# Minibinder mutations at the surface of DinB

The target is the damage-inducible protein DinB from Bacillaceae.

Target sequence: MESRMIRALFEYNWKIREKWFAWCRQIPEEALLKERKGGYKGFLQTLFHIVDVEQRWLSGLLNNEVIKYNFADFDSLEAIIKFSRETQKCFITFFNNYTQERGTQILNAVNKNGENVAYLYIEILLHLAVHESHHVGQMSVWAREIGKEPVTANLIGLNVFNNEDWKY

Starting binder sequence: SEELRAQIQLSKDELARLIDRLKAVIFRFMALKVQTPGEVSPSADAEYHSQAAELREKVGRVRARIAGLRARLAEANQ

Here is the predicted structure of the unmutated complex.
């Protein structure tokens, strides 16, 4: 049950993200790159940040090297779409081997204050789900500011429990 | 000026190929991490860093060449 609920939250985020990619294709690239107030200061910058945070936390969950990538290497919509889809494949593989027991595993880390901290795997997965929703909310504000209808935030109706790639 | 424009285009094509290779290296390493949790060998890690560093150095050189060619083109058009 816990594993299925976490997978549903990621499925929601990925489906909404793909709708935002489609939305972005209808917007001039200069408007997608334009610096804006709040968040990560633009549509592409925010979408890149969402994906980069996702892959960094996954590397930590896998006990492998964490690498922060540079927006300059991914500064087009199509580059970010590919980055997102490759990261999603990695997450699906992770979730197909994910059990409730793994959710109680601890990631030991050092925070920005130099303090030793310990995070549950499930806590990290929940953080990623919430973190993306927060940033997507900012994009909706910018969409309205440029006179465009934002992508819906509705989870209901997206069939988030019906993904054939999941192993349940 | 036509020669400079042609050199710029050839350099831009080279840049695109280098960036595509860098992204392929990045995505291959991401896949390796998920397939071998906590088990990426020191040699595989070093190979990634060596390949990525080499490609980033080449990208930097080509970007600098393009910048130089654009400056020469701007002078030729004065």
């Amino acid at each position: 049950m816990e594993s299925r609920m976490i997978r549903a939250l990621f499925e929601y985020n990925w489906k909404i993200r793909e709708k935002w990619f489609a939305w972005c294709r209808q917007i001039p690239e200069e408007a997608l790159l334009k610096e804006r107030k709040g968040g990560y200061k633009g549509f592409l910058q925010t979408l890149f940040h969402i994906v980069d945070v996702e892959q960094r936390w996954l590397s930590g969950l896998l006990n492998n090297e964490v690498i922060k990538y540079n927006f300059a290497d991914f500064d087009s919509l199509e580059a970010i779409i590919k980055f997102s889809r490759e990261t999603q494949k990695c997450f699906i593989t992770f979730f197909n081997n994910y059990t409730q027991e793994r959710g109680t595993q601890i990631l030991n880390a050092v925070n920005k204050n130099g303090e030793n901290v310990a995070y549950l795997y499930i806590e990290i997965l929940l953080h990623l789900a919430v973190h993306e929703s927060h940033h997507v909310g900012q994009m909706s504000v910018w969409a309205r500011e440029i006179g465009k209808e934002p992508v819906t935030a509705n989870l209901i109706g997206l069939n988030v429990f019906n993904n054939e790639d999941w192993k349940y | 000026s036509e020669e400079l424009r042609a050199q710029i285009q050839l350099s831009k094509d080279e840049l695109a190929r280098l960036i595509d290779r860098l992204k392929a290296v990045i995505f291959r390493f991401m896949a390796l991490k998920v397939q071998t949790p906590g088990e990426v060998s020191p040699s595989a890690d070093a190979e990634y860093h060596s390949q990525a560093a080499e490609l980033r150095e080449k990208v930097g050189r080509v970007r600098a060449r393009i910048a130089g060619l654009r400056a020469r083109l701007a002078e030729a058009n004065q």

All structures and binding effects described here are predicted by computation, and none has been measured.

## The end of the first helix

The first mutant, A31R, has higher predicted affinity than the starting design. Alanine only grazes target C90, whereas arginine reaches target E86 and forms a salt bridge. That reach probably puts an underused position to work, and A31R becomes the baseline.

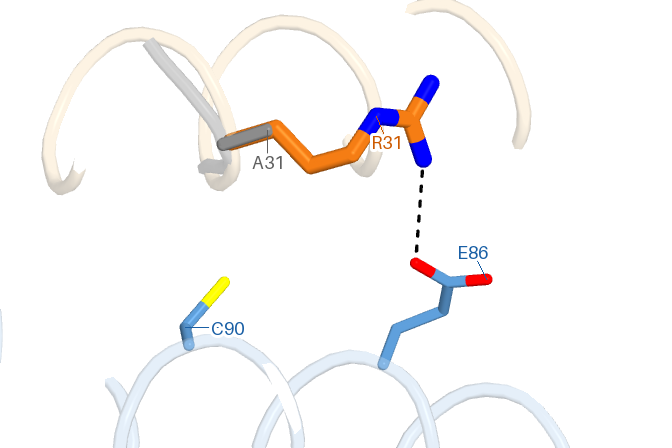
A31R beside target E86 and C90, with the old side chain in gray, the new one in orange and target residues in blue. Only one of the repeated predictions is pictured each time, with dashes for its possible hydrogen bonds; the text counts only contacts that most of the models share.

K33R is predicted to be severely damaging, so lysine stays. Both side chains hydrogen-bond to target S59 and the E65 backbone while resting against N64. Elsewhere, binder M30 leaves target F83 and binder R63 pairs with target D73. The bulkier guanidinium may shift the helix, but the contacts do not readily explain so large a penalty.

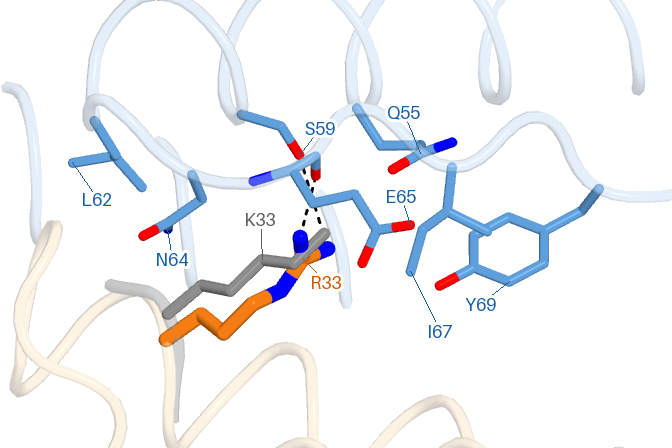
K33R among target Q55, S59, L62, N64, E65, I67 and Y69.

## The loop between the helices

E39G is expected to be a stronger binder and joins the baseline. Neither residue makes much contact itself, but the neighbours rearrange: binder T36 and V40 gain backbone hydrogen bonds to target N64, while binder G38 loses its own. Removing the glutamate seems to let the two loops settle together better.

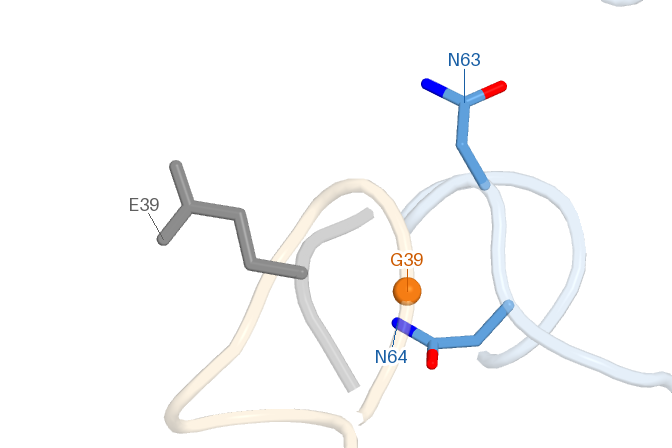
E39G next to target N63 and N64.

With V40S, predicted affinity is much lower, and valine is retained. Serine keeps the backbone bond to target N64, yet binder T36 loses its bond there, and binder P37 and G38 both let go of target L62. Valine's branched, nonpolar side chain may help hold the loop in shape.

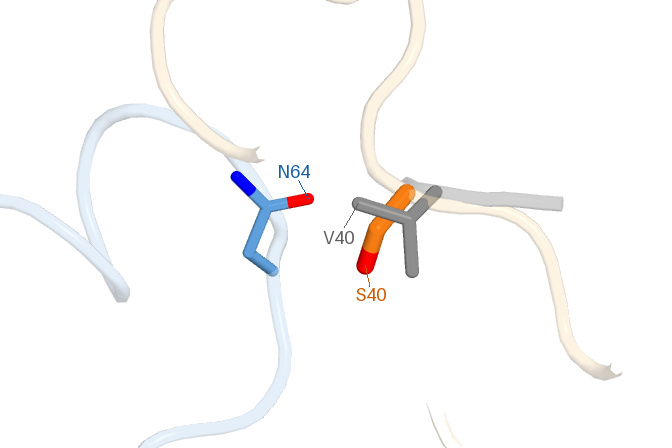
V40S next to target N64.

## Across both helices and the loop

The double mutant K23H/D45S is predicted to be strongly advantageous and becomes the baseline. On the first helix, histidine preserves lysine's packing against target F74 and A79 and adds a hydrogen bond to the target D73 backbone. On the second, serine replaces an aspartate lying close to target E65, turning a likely repulsion into a hydrogen bond. Binder R63 also gains a salt bridge to target D75, although binder M30 and P37 lose some packing. Both mutations make chemical sense, and their contributions cannot be separated here.

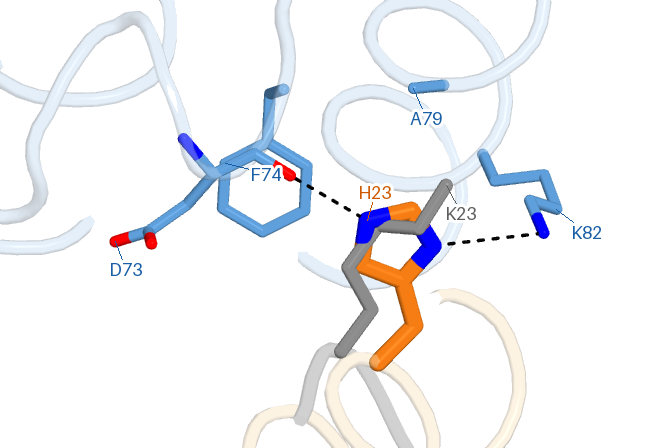
K23H with target D73, F74, A79 and K82.

G38S/Y48F leaves predicted affinity about the same and is not carried forward. In the loop, serine gives up glycine's main-chain hydrogen bond with target L62. On the second helix, phenylalanine still lies against target I67 and now meets Y69 too. A loss and a gain may cancel, or both may be small.

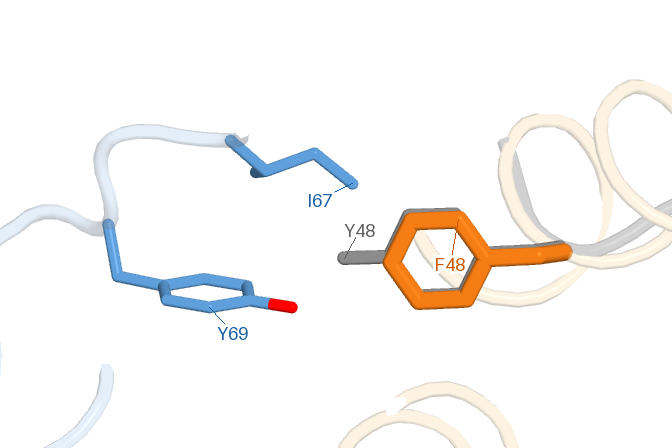
Y48F against target I67 and Y69.

G68A, farther along the second helix, is predicted to be tolerated, without enough effect to change the baseline. Alanine generally suits a helix better than glycine, but neither residue makes lasting contact with DinB here.

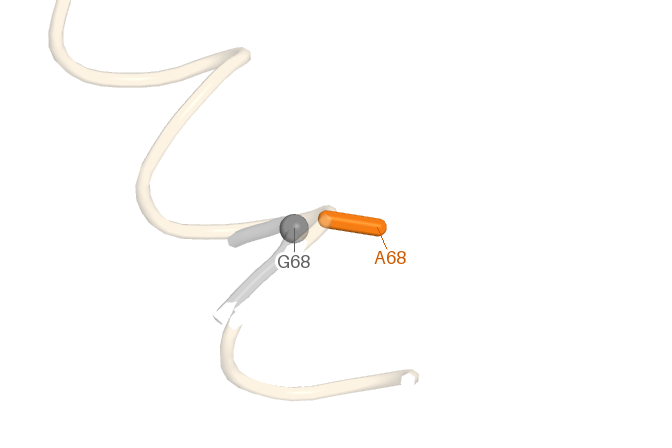
G68A, with no target residue near enough to draw.

## The binding face of the first helix

R31M is expected to bind about as well as the baseline, which keeps arginine. Methionine trades the salt bridge with target E86 for packing against target K89 and C90. Taken with A31R, this suggests that reaching the target surface matters more here than carrying a charge.

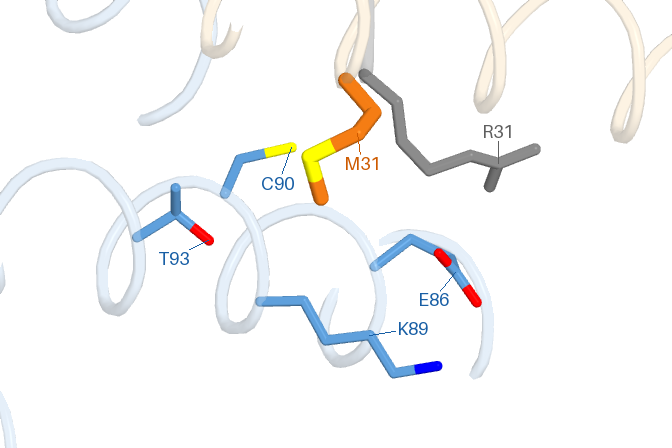
R31M near target E86, K89, C90 and T93.

Predicted affinity is lower for F27V, and the mutation is dropped. The phenyl ring spans target F74, K82, F83 and E86, whereas valine reaches only E86. Binder M30 also shifts from target T87 to E86, and binder R31 comes near the like-charged target K89. The loss of broad aromatic packing is the likeliest cause.

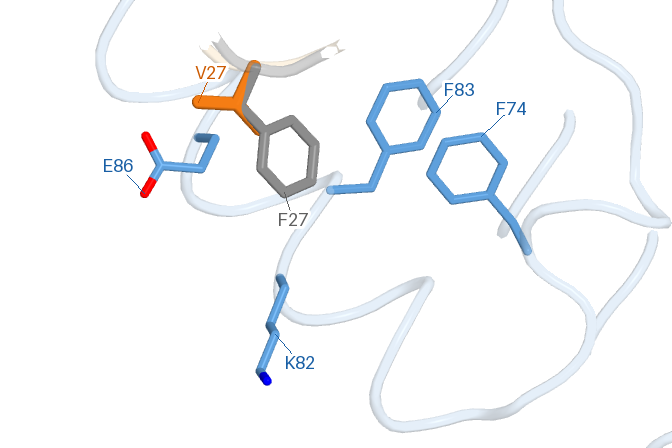
F27V facing target F74, K82, F83 and E86.

F27R is also expected to be a weaker binder, so phenylalanine remains. Despite its length, arginine keeps only the packing against target E86. Binder M30 and R31 lean on that glutamate too, and binder R63 switches from target D75 to D73. Since neither a small hydrophobe nor a long cation substitutes, the site appears to favor a large nonpolar ring.

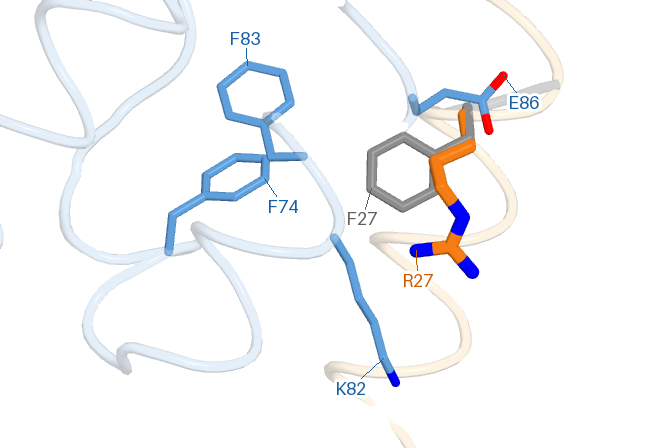
F27R facing target F74, K82, F83 and E86.

## The second helix and its neighbours on the first

The D20Y/Y48L mutant is predicted to be damaging and is set aside. Tyrosine at position 20 merely brushes target K82, where aspartate forms a salt bridge. Leucine at 48 loses the ring's contact with target I67. New packing of binder H49 on target I67, and of binder M30 on target Q55, apparently does not compensate. Either mutation could be responsible.

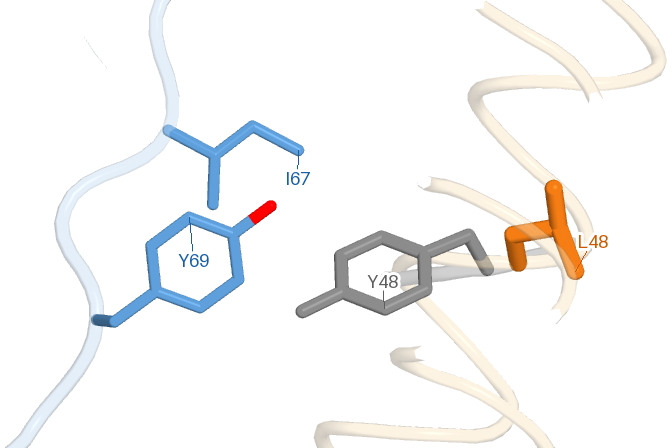
Y48L with target I67 and Y69.

For R63K, predicted affinity is essentially unchanged, and the baseline stands. Lysine preserves the salt bridge to target D75 but lacks arginine's hydrogen bond to the target A72 backbone. Positive charge thus seems sufficient at this position.

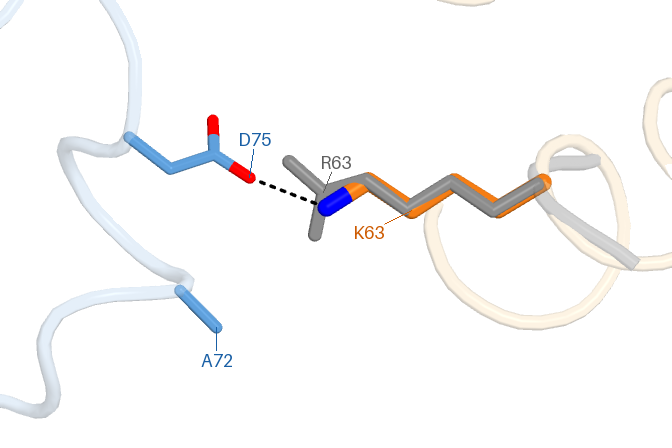
R63K beside target A72 and D75.

H23I/Y48W is expected to be a far weaker binder, and neither mutation is kept. Isoleucine still contacts target F74 and A79, but its side chain cannot hydrogen-bond to the D73 backbone. Tryptophan covers target I67 and adds Y69, much as phenylalanine does. The missing histidine bond is a plausible cause, though the larger indole may carry a cost of its own.

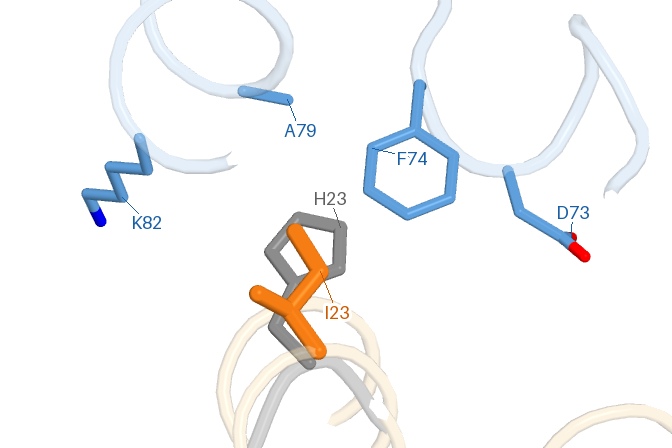
H23I with target D73, F74, A79 and K82.

## The loop and the helix leading into it

G39L is predicted to be tolerated, with no gain that would displace glycine. The main-chain hydrogen bond to target N63 gives way to a backbone bond with target N64. Binder G38 and V40 add contacts with that same asparagine, and binder P37 returns to target L62. The loop appears to have alternative arrangements of similar value.

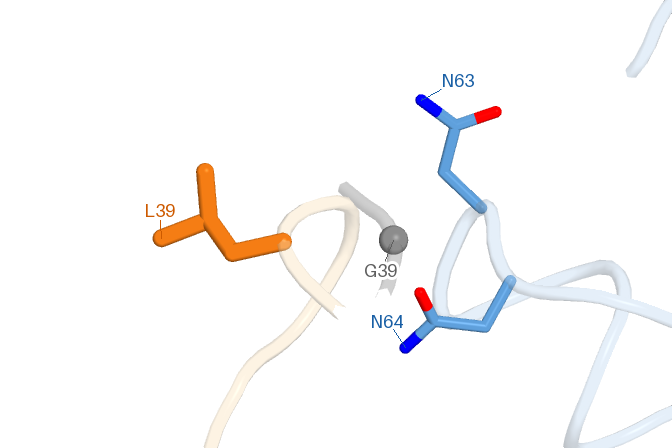
G39L next to target N63 and N64.

Predicted affinity falls with M30W/V40H, so the baseline is unchanged. Methionine lies against target F83, T87 and C90, while tryptophan keeps C90 but turns toward target Q55, L58 and S59. Histidine rests on target N64 without valine's backbone bond, and binder T36 loses its bond there too, although binder P37 regains target L62. The cost could come from the displaced helix packing, the altered loop, or both.

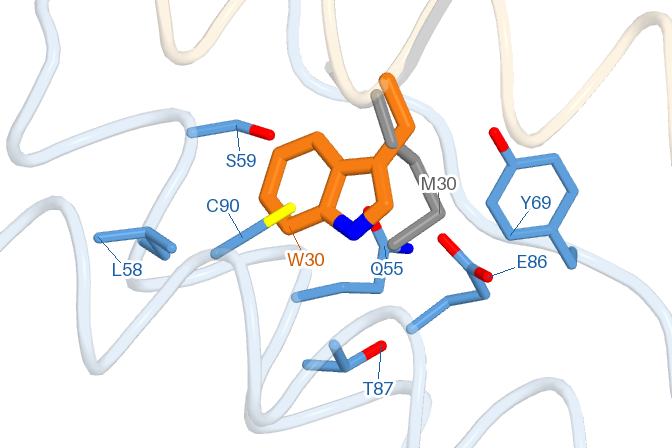
M30W among target Q55, L58, S59, Y69, E86, T87 and C90.

G39K is expected to bind much like the baseline and is not adopted. As with leucine, the backbone bond moves from target N63 to N64, and binder P37 and G38 gain contacts with target L62 and N64, respectively. Binder M30 also picks up target E86. Because glycine, leucine and lysine fare alike, the earlier benefit of E39G probably reflects removal of the acid more than any special flexibility of glycine.

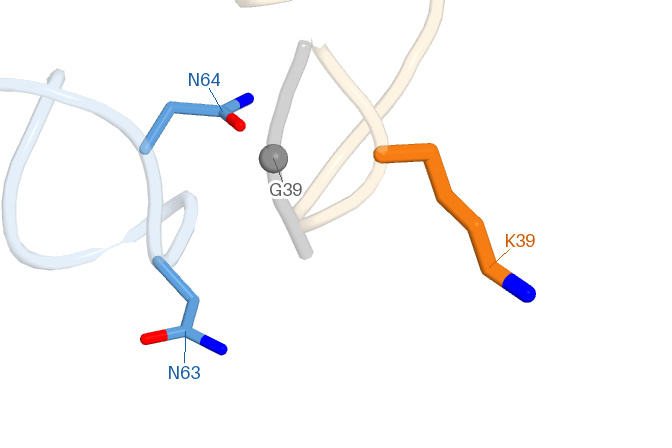
G39K next to target N63 and N64.

## The interface as a whole

The best design in the series is K23H/A31R/E39G/D45S, with much higher predicted affinity than the start.

Final binder sequence: SEELRAQIQLSKDELARLIDRLHAVIFRFMRLKVQTPGGVSPSASAEYHSQAAELREKVGRVRARIAGLRARLAEANQ

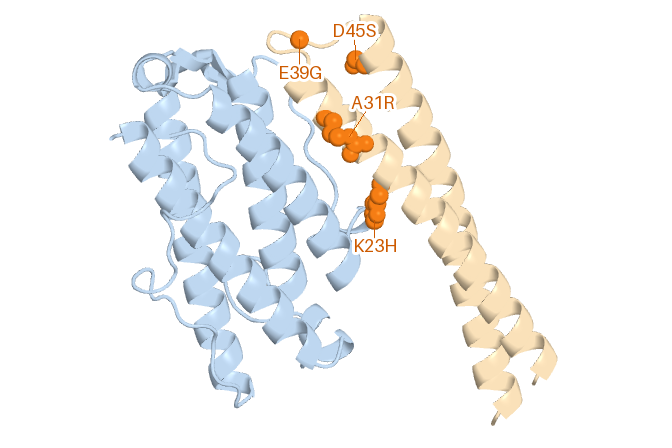
The final complex, with DinB in pale blue, the binder in pale orange and the side chains that differ from the start as orange spheres.

The predictions favor a binder whose first helix lays a nonpolar face on DinB. Binder F27 covers target F74 and F83, and M30 reaches target F83, T87 and C90, supported by binder I26, F29 and V34, which are not varied here. Around this face, they favor histidine at 23, able to bond to the target D73 backbone, a long side chain such as arginine or methionine at 31, and lysine at 33. Binder D20 supplies an acid opposite target K82.

On the second helix, the favored pattern is a small, neutral hydrogen-bonding residue at 45, tyrosine or phenylalanine at 48 against target I67, and a positive charge at 63 for target D75. The loop grips target L62 through N64 by its backbone, doing best with valine at 40 and accepting varied residues at 39. The preferences at binder positions 20, 23, 30, 45 and 48 rest on double mutants and are less certain.

The predictions argue most strongly against arginine at 33 and serine at 40. They also disfavor trading the ring at 27 for valine or arginine, and placing an acid at 39 or, probably, at 45, beside the target loop that carries E65.